# Antibody Fv mutations against a Thermobacillus post-transcriptional regulator

Target, a post-transcriptional regulator from Thermobacillus: MTEDELNAMIENLCQSKAEEFRMLGYEDVTGRDIWECVSENYHKTGQPPLHRVVNDILSLKVTQFMNYVTLGAYRGMRF

Starting Fv, with heavy (HC) and light (LC) chains each numbered sequentially: VH: EVQLVESGGGLVKPGGSLKLSCAASGFTFDTGSMSWVRQTPEKRLELVAHIILSKGWTYYPDTVKGRFTISRDNAKNTLYLQMSSLKSEDTAMYYCTRNYDGGQFFAYWGQGTTLTVSS VL: DIVMTQSHKFMSTSVGDRVSITCKASQDIENYLAWYQQRPGQSPKLLIYSASSRHTGVPDRFTGSGSGTDFTFTISSVQAEDLAVYYCQQYDLIKMTFGGGTKLEIK

A model of the two together, with the target as the first chain:
């Protein structure tokens, strides 16, 4: 499996998770929003093996996602 | 200090429209989440509308979806609730609320503004 | 929808007593539960979040416990100013829902 095929699979998983969260109520959630949430710590620790990335996407709960998107003050304080 | 001050409530006939305002201060307005929560005459509390300020994402329960719109003006630090096709069951005290801690609970509440829908 | 049930609409107590208010969720919500106090003529005030964490400035006589579906809010020694309605609220889903409230009356 090429790196492009792996990235496409990750993108498809994020799109599927975004659709799940749109069905729960936030109709504008995108796969990019999911990836930004899941990968938040990867810039510090390095991207983990694929099976862990897949697990991080599939196991993401809407509550955890909402906690991430509402932590704007932490992002603002990072400035 | 977080402060939330609602205004714009009043008496409206069924089918009418009204816009509520919430003047906000004491926090960076384009972060966290804000909501409108109403309290009916029977003292029941209900989420009416919710917005993620950094993303502009909104949520409405089915009881108001299509009739109510939450919005904001970041330059004025003001949250709005545009209400239309009002029904008698919309009669309530309307609270502006905010949470910063990432949860979907309501850490800060304004004093409320009253909407009465009556013929 | 997650239905939050507070089985007692009213409870009477006396200053100094220990009182517990219960809240039951219609499905497992882990610890995503908050408790609010509403004194007469006032807005609701957050007391407890995450089932057991006190919000800033909340006296330690107010405690919360439970997880999953069964939650308890306890006042260890009731004060006169604790006359209020107490609400639970779940935030496990985007559609946050409240219990019907329990009015605490002081004799």
């Amino acid at each position: 499996m090429t790196e492009d095929e792996l990235n496409a699979m990750i993108e498809n998983l994020c799109q599927s998770k975004a659709e799940e969260f749109r069905m729960l109520g936030y109709e504008d959630v995108t796969g990019r929003d999911i990836w930004e949430c899941v990968s938040e710590n990867y810039h510090k620790t390095g991207q983990p093996p694929l099976h862990r990335v897949v697990n991080d996407i599939l196991s993401l709960k809407v509550t955890q996602f909402m906690n991430y998107v509402t932590l704007g003050a932490y992002r603002g304080m990072r400035f | 200090e977080v402060q939330l001050v609602e205004s714009g409530g009043g008496l409206v006939k069924p089918g009418g429209s009204l816009k509520l305002s919430c003047a906000a201060s004491g926090f960076t307005f384009d972060t966290g989440s804000m909501s409108w929560v109403r309290q009916t005459p029977e003292k029941r509390l209900e989420l009416v509308a919710h917005i993620i300020l950094s993303k502009g994402w909104t949520y409405y329960p089915d009881t108001v979806k299509g009739r109510f719109t939450i919005s904001r003006d970041n330059a004025k630090n003001t949250l709005y609730l545009q209400m239309s096709s009002l029904k008698s069951e919309d009669t309530a005290m309307y609270y502006c609320t905010r949470n910063y801690d990432g949860g979907q609970f309501f850490a800060y509440w304004g004093q409320g503004t009253t909407l009465t829908v009556s013929s | 929808d997650i239905v939050m049930t507070q089985s007692h609409k009213f409870m009477s107590t006396s200053v100094g007593d220990r009182v517990s208010i219960t809240c039951k969720a219609s499905q497992d919500i882990e610890n995503y539960l908050a408790w609010y106090q509403q004194r007469p003529g006032q807005s609701p005030k957050l007391l407890i979040y995450s089932a057991s964490s006190r919000h800033t400035g909340v006296p330690d006589r107010f405690t919360g416990s439970g997880s999953g579906t069964d939650f308890t809010f306890t006042i260890s020694s009731v004060q006169a100013e604790d006359l209020a309605v107490y609400y639970c609220q779940q935030y496990d889903l985007i559609k946050m829902t409240f219990g019907g409230g329990t009015k605490l009356e002081i004799k």

Every structure and binding outcome here is a computed prediction, with nothing measured.

## Candidate 1: LC Asp92Ala

LC Asp92, in CDR-L3, forms a salt bridge with target Lys61. One would expect the Ala variant to bind about as tightly as its parent, the starting design, which stays. Ala92 only grazes target Val62 and Thr63, so the bridge seems dispensable.

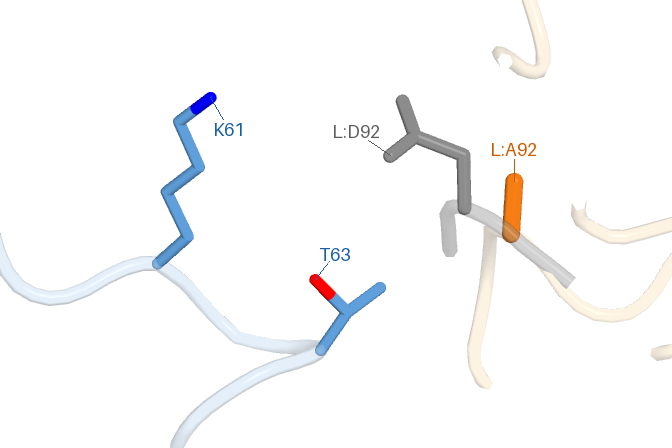
LC Asp92Ala near target Lys61 and Thr63, with the old side chain gray, the new one orange and target residues blue. Only one of the repeated predictions is pictured each time, with dashes for its possible hydrogen bonds; the description keeps to bonds found in a majority of the models.

## Candidate 2: HC Gly102Leu and Gly103Thr

Both CDR-H3 glycines brush target Asn67 and Thr70, and Gly102 also reaches Leu71. The predicted effect on binding is negative, and the parent stands. No reliable complex emerges. Added side chains may crowd the target helix or restrict the loop's backbone.

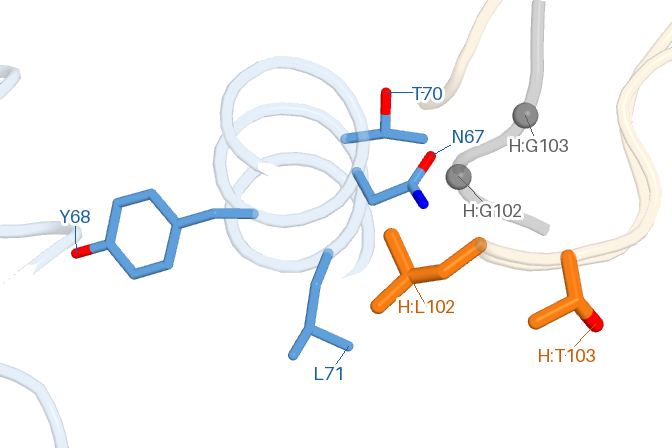
HC Gly102Leu and Gly103Thr beside target Asn67, Thr70 and Leu71.

## Candidate 3: HC Ile52Phe and LC Tyr91Phe

HC Ile52, in CDR-H2, rests against target Tyr26 and Met66, while LC Tyr91 skims Thr63. The computed verdict is an impaired binder, so both mutations are dropped. The binding mode becomes uncertain. A ring may be too bulky at HC 52, though the lost LC hydroxyl could also matter.

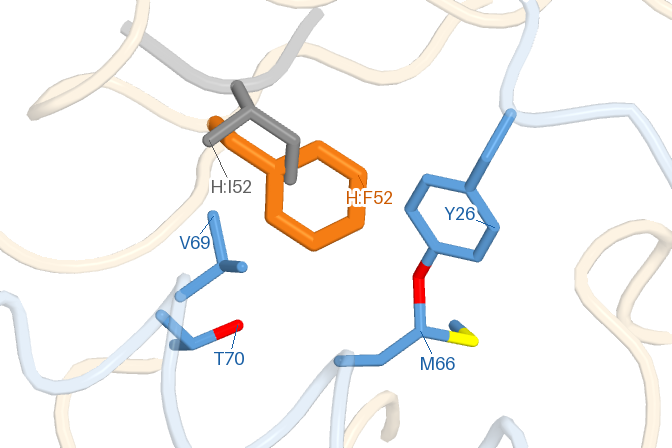
HC Ile52Phe among target Tyr26, Met66, Val69 and Thr70.

## Candidate 4: HC Gly103Asp and Phe105Tyr

In CDR-H3, Gly103 lightly touches target Asn67 and Thr70, and Phe105 has no lasting target contact. Judged against the parent, the pair confers greatly improved predicted binding and is carried forward.

Asp103 only grazes Asn67 and Tyr105 makes no steady contact, but the Fv shifts. LC Tyr32 gains a hydrogen bond to target Thr63, as does the LC Ile94 backbone to Tyr26. HC His50 lets go of target Tyr26, and HC Tyr59 loosens from Gly25. The benefit probably comes from this reseating, and neither mutation can be credited alone.

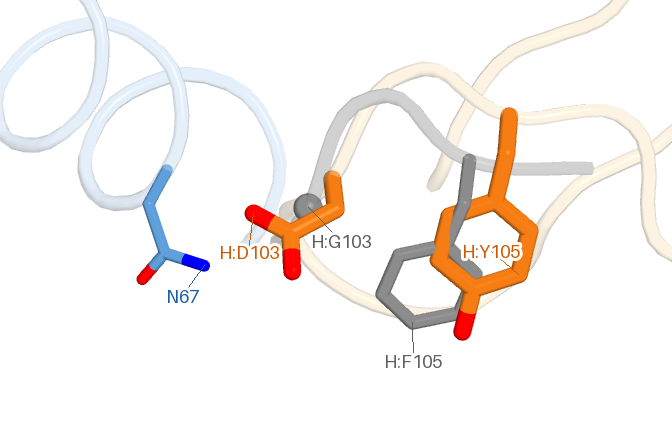
HC Gly103Asp and Phe105Tyr, with target Asn67.

## Candidate 5: HC Asp30Thr and Asp103His

HC Asp30, in CDR-H1, lies against target Phe79, and HC Asp103 grazes Asn67. Relative to the parent, the pair is predicted to disfavor complex formation and is set aside.

Thr30 loses Phe79, while His103 presses on Asn67. HC His50 and Ile52 return to target Tyr26, but the new LC hydrogen bonds disappear, as does one from HC Ser54 to the target Val69 backbone. This looks like a partial reversal of the shift.

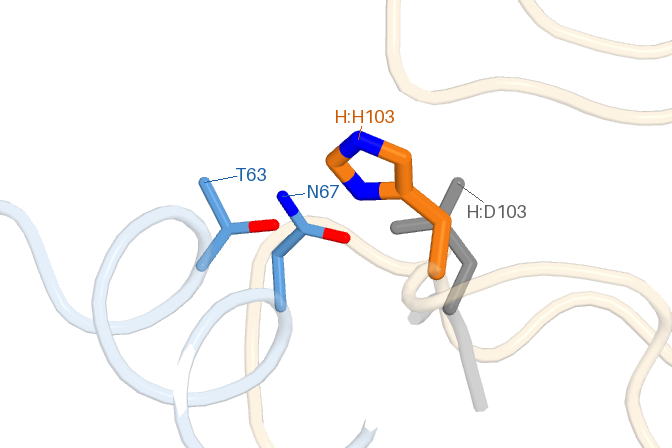
HC Asp103His near target Thr63 and Asn67.

## Candidate 6: HC Gly102Leu and LC Asp92Tyr

HC Gly102 skims target Met66, Asn67, Thr70 and Leu71. LC Asp92 now just brushes target Tyr26, Val62 and Thr63. One would expect this variant to bind far more weakly than the parent, which is retained.

Leu102 meets Asn67 and Leu71, and Tyr92 meets Thr63, but HC Trp57 loses target Met66. Leu102 may wedge the surfaces apart, although the pairing leaves the cause open.

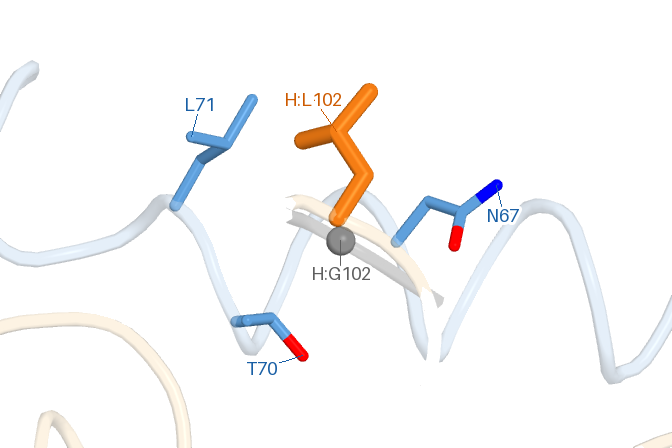
HC Gly102Leu against target Asn67, Thr70 and Leu71.

## Candidate 7: HC Ser54Asp

HC Ser54, in CDR-H2, hydrogen-bonds to the target Val69 backbone and sits against Ala73. The modelled effect on binding is strongly negative, so Ser stays.

Asp54 makes only glancing contact with Gly72 and Ala73. HC Trp57 loses target Met66, though HC Asp103 gains a hydrogen bond to Asn67. Serine likely donates to a backbone carbonyl, which a charged carboxylate would instead repel.

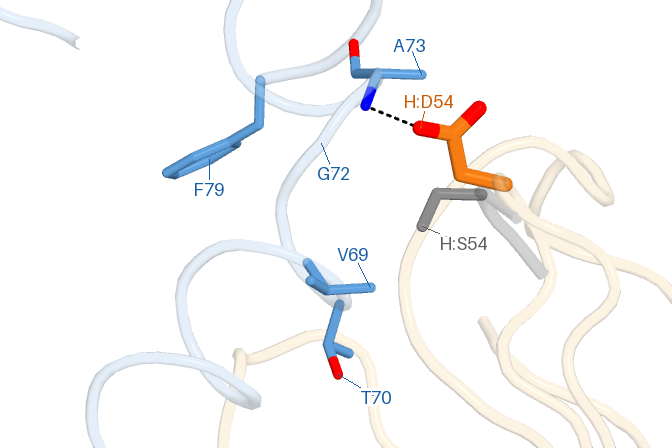
HC Ser54Asp near target Val69, Gly72 and Ala73.

## Candidate 8: HC Ile52Val and Tyr59Met

Within CDR-H2, Ile52 nestles against target Met66 and Thr70, and Tyr59 grazes Gly25. The predicted verdict is a severely impaired binder, and the parent is kept. The Fv finds no dependable placement. Val may underfill the space Ile occupies, or losing the Tyr ring may unsettle the loop.

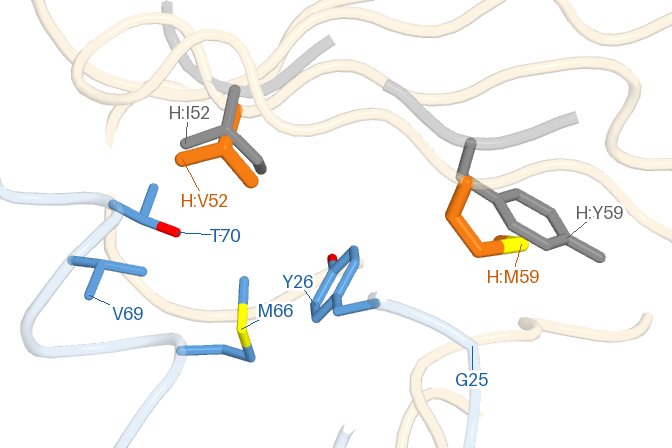
HC Ile52Val and Tyr59Met, with target Gly25, Met66 and Thr70.

## Candidate 9: HC Asp101Gly and Gly102Arg

These CDR-H3 residues both skim target Thr70 and Leu71, with Gly102 also near Met66 and Asn67. Against the parent, the pair confers sharply diminished predicted binding and is discarded. There is no trustworthy complex to inspect. Every replacement of Gly102 so far accompanies a loss, suggesting little room there, though none is tested alone.

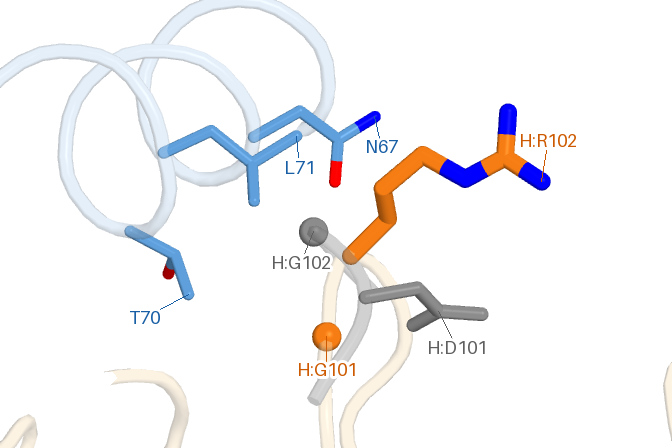
HC Asp101Gly and Gly102Arg beside target Asn67, Thr70 and Leu71.

## Candidate 10: HC Ser54Val and Lys55Leu

HC Ser54 bonds to the target Val69 backbone and touches Ala73. HC Lys55 forms a salt bridge with target Asp33 and leans on Val69. The pair seems to strongly disfavor complex formation in the model, leaving the parent in place. No convincing arrangement is found, plausibly because aliphatic side chains can supply neither polar interaction.

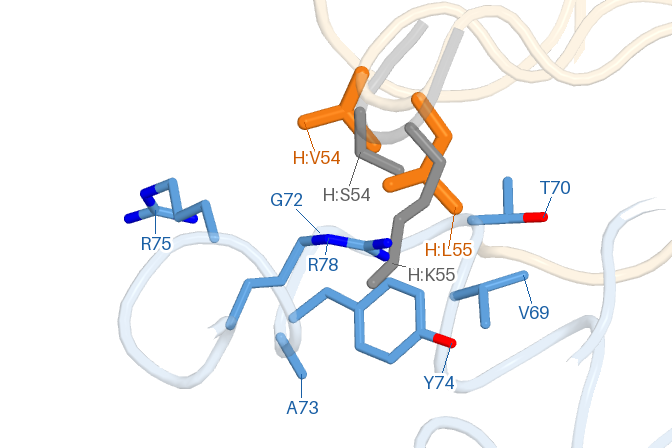
HC Ser54Val and Lys55Leu near target Val69, Thr70 and Ala73.

## Candidate 11: HC Asp30Tyr and Ser33Gly

In CDR-H1, Asp30 contacts target Phe79 and Ser33 brushes Thr70. One would expect much weaker binding than with the parent, which continues unchanged. The docking is too uncertain to explain the loss, though a bulky Tyr or a loop loosened by Gly could contribute.

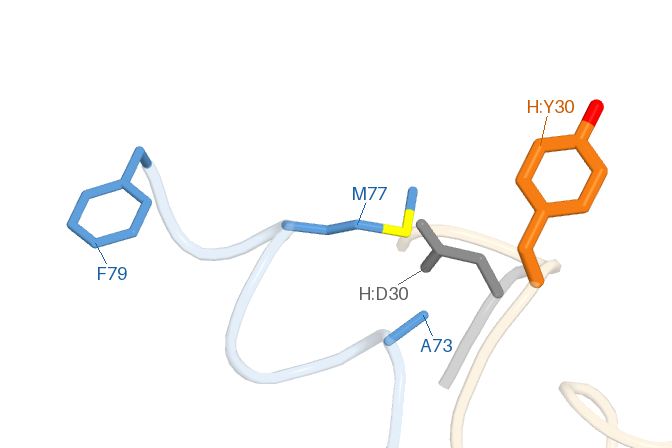
HC Asp30Tyr near target Ala73, Met77 and Phe79.

## Candidate 12: LC Lys95Gln

LC Lys95, in CDR-L3, has no persistent contact with the target. The predicted effect on binding is positive, and this candidate becomes the parent.

Gln95 just reaches target Leu24, and HC Asp103 gains a hydrogen bond to Asn67. A neutral amide may sit more comfortably than a charge beside leucine. The Asn67 bond cannot guarantee a gain, since it also appears in candidate 7.

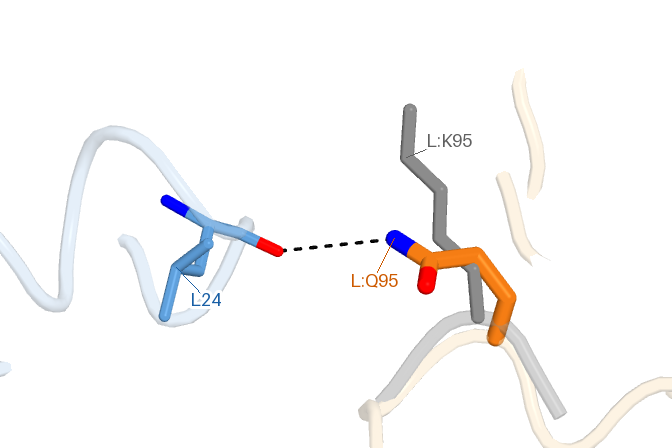
LC Lys95Gln beside target Leu24.

## Candidate 13: LC Tyr32Phe and Asp92Ala

LC Tyr32, in CDR-L1, lies against target Thr63 and hydrogen-bonds to it. LC Asp92 grazes target Tyr26, Val62 and Thr63. The computed verdict is an improved binder, and both mutations join the parent.

Phe32 keeps the packing without the hydrogen bond, and Ala92 keeps the same light contacts. Shedding polar groups may make this patch cheaper to bury. Asp92Ala is neutral in candidate 1, but the pose has since moved, so credit remains unassigned.

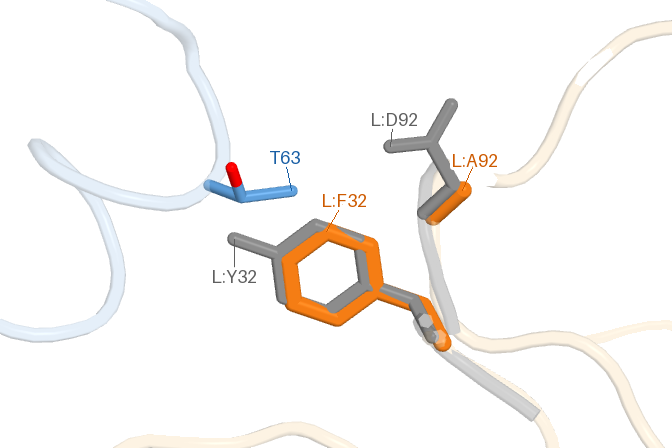
LC Tyr32Phe and Asp92Ala around target Thr63.

## Candidate 14: HC Ser54Met and Trp57His

HC Ser54 holds the target Val69 backbone, while HC Trp57 spans target Asp28, Val29, Asp33, Phe65 and Val69. Compared with the parent, the pair confers diminished predicted binding and is not kept.

Met54 rests on Gly72 without the hydrogen bond. His57 touches Asp28 and bonds to Asp33 but gives up the hydrophobic contacts. HC Lys55 trades target Val69 for a salt bridge with Glu36, HC Thr31 trades its Thr70 bond for Phe79 packing, and HC Asp103 releases Asn67. The new contacts apparently cannot replace the indole's coverage and the lost bonds.

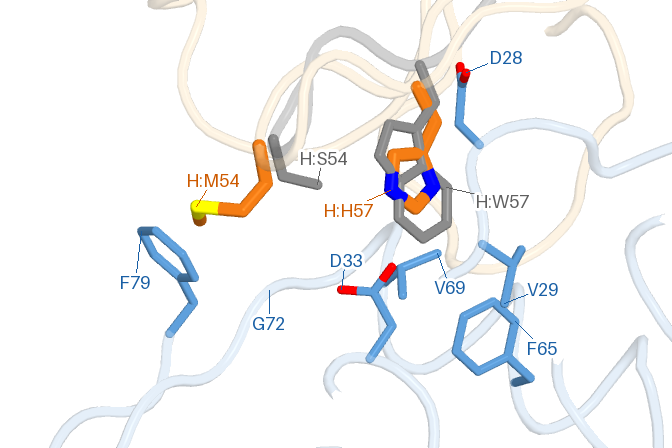
HC Ser54Met and Trp57His, with target Asp28, Asp33, Phe65, Val69 and Gly72.

## Candidate 15: HC Thr31Asn

HC Thr31, in CDR-H1, hydrogen-bonds to the backbone of target Thr70 and Leu71. The mutation is predicted to leave complex formation essentially unaffected, so the parent stays. Asn31 instead bonds to and lies against target Tyr74, apparently an even exchange.

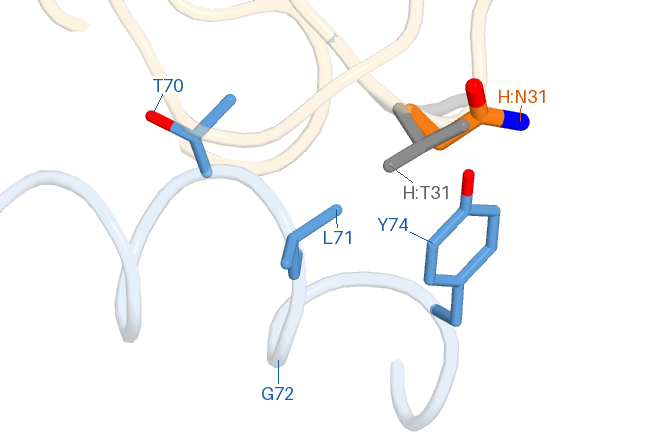
HC Thr31Asn near target Thr70, Leu71 and Tyr74.

## Candidate 16: HC Thr31His and LC Ala92Tyr

HC Thr31 engages the target Thr70 and Leu71 backbone, and LC Ala92 skims target Tyr26, Val62 and Thr63. One would expect this variant to bind about as tightly as the parent, which is retained.

His31 settles against Tyr74 and Tyr92 against Thr63. Both sites seem tolerant, pointing further toward HC Gly102Leu as the problem in candidate 6.

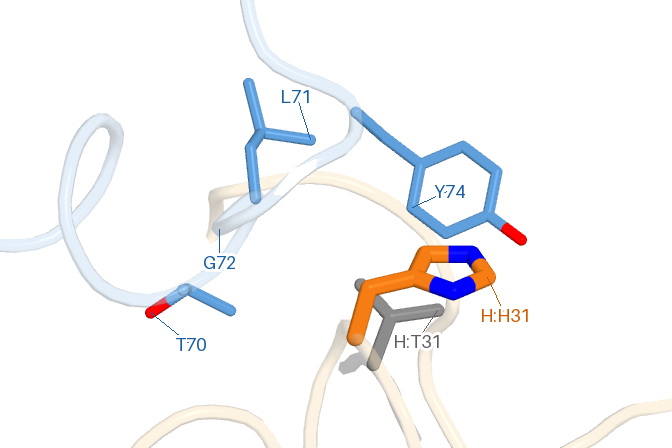
HC Thr31His near target Thr70, Leu71 and Tyr74.

## The resulting design and what the target favors

The best design is candidate 13, carrying HC Gly103Asp and Phe105Tyr with LC Tyr32Phe, Asp92Ala and Lys95Gln. It is predicted to bind far better than the start, with a confidently modelled interface.

Final sequence: VH: EVQLVESGGGLVKPGGSLKLSCAASGFTFDTGSMSWVRQTPEKRLELVAHIILSKGWTYYPDTVKGRFTISRDNAKNTLYLQMSSLKSEDTAMYYCTRNYDGDQYFAYWGQGTTLTVSS VL: DIVMTQSHKFMSTSVGDRVSITCKASQDIENFLAWYQQRPGQSPKLLIYSASSRHTGVPDRFTGSGSGTDFTFTISSVQAEDLAVYYCQQYALIQMTFGGGTKLEIK

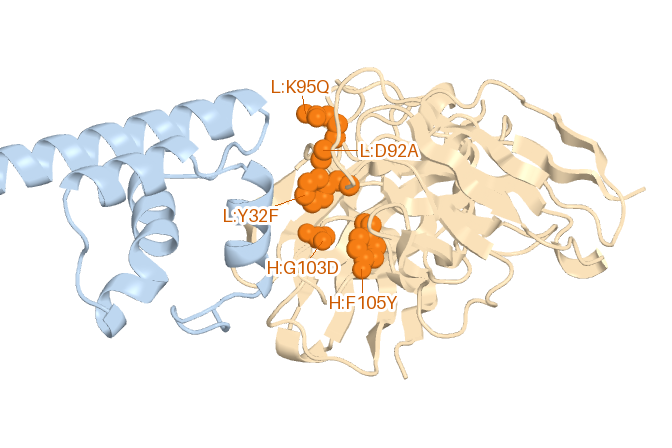
The whole final complex, with the target pale blue, the binder pale orange and side chains that differ from the start as orange spheres.

The predictions favor a CDR-H2 with Ile52 against target Met66, Val69 and Thr70, and a broad aromatic Trp57 reaching Val29 and Phe65. They also favor a small hydrogen-bond donor at HC 54 for the target Val69 backbone and a cation at HC 55 for Asp33. Of these positions, only HC 54 is tested alone.

In CDR-H3, they favor Gly102 and the Asp103/Tyr105 pair, with Asp103 and Gln104 bonding to target Asn67 and Thr70. On the LC, they favor Phe32 paired with Ala92 near target Thr63, neutral Gln95 near Leu24, and Ile94 holding Gly25 and Tyr26. Salt bridges from HC Lys65 to target Glu27 and LC Glu30 to target Lys61 are present but untested.

HC 31 and LC 92 appear flexible in what they accept. The predictions argue against bulk at HC 102 and an acid at HC 54, and more tentatively against resizing HC Ile52, shrinking HC Trp57 or replacing HC Asp30.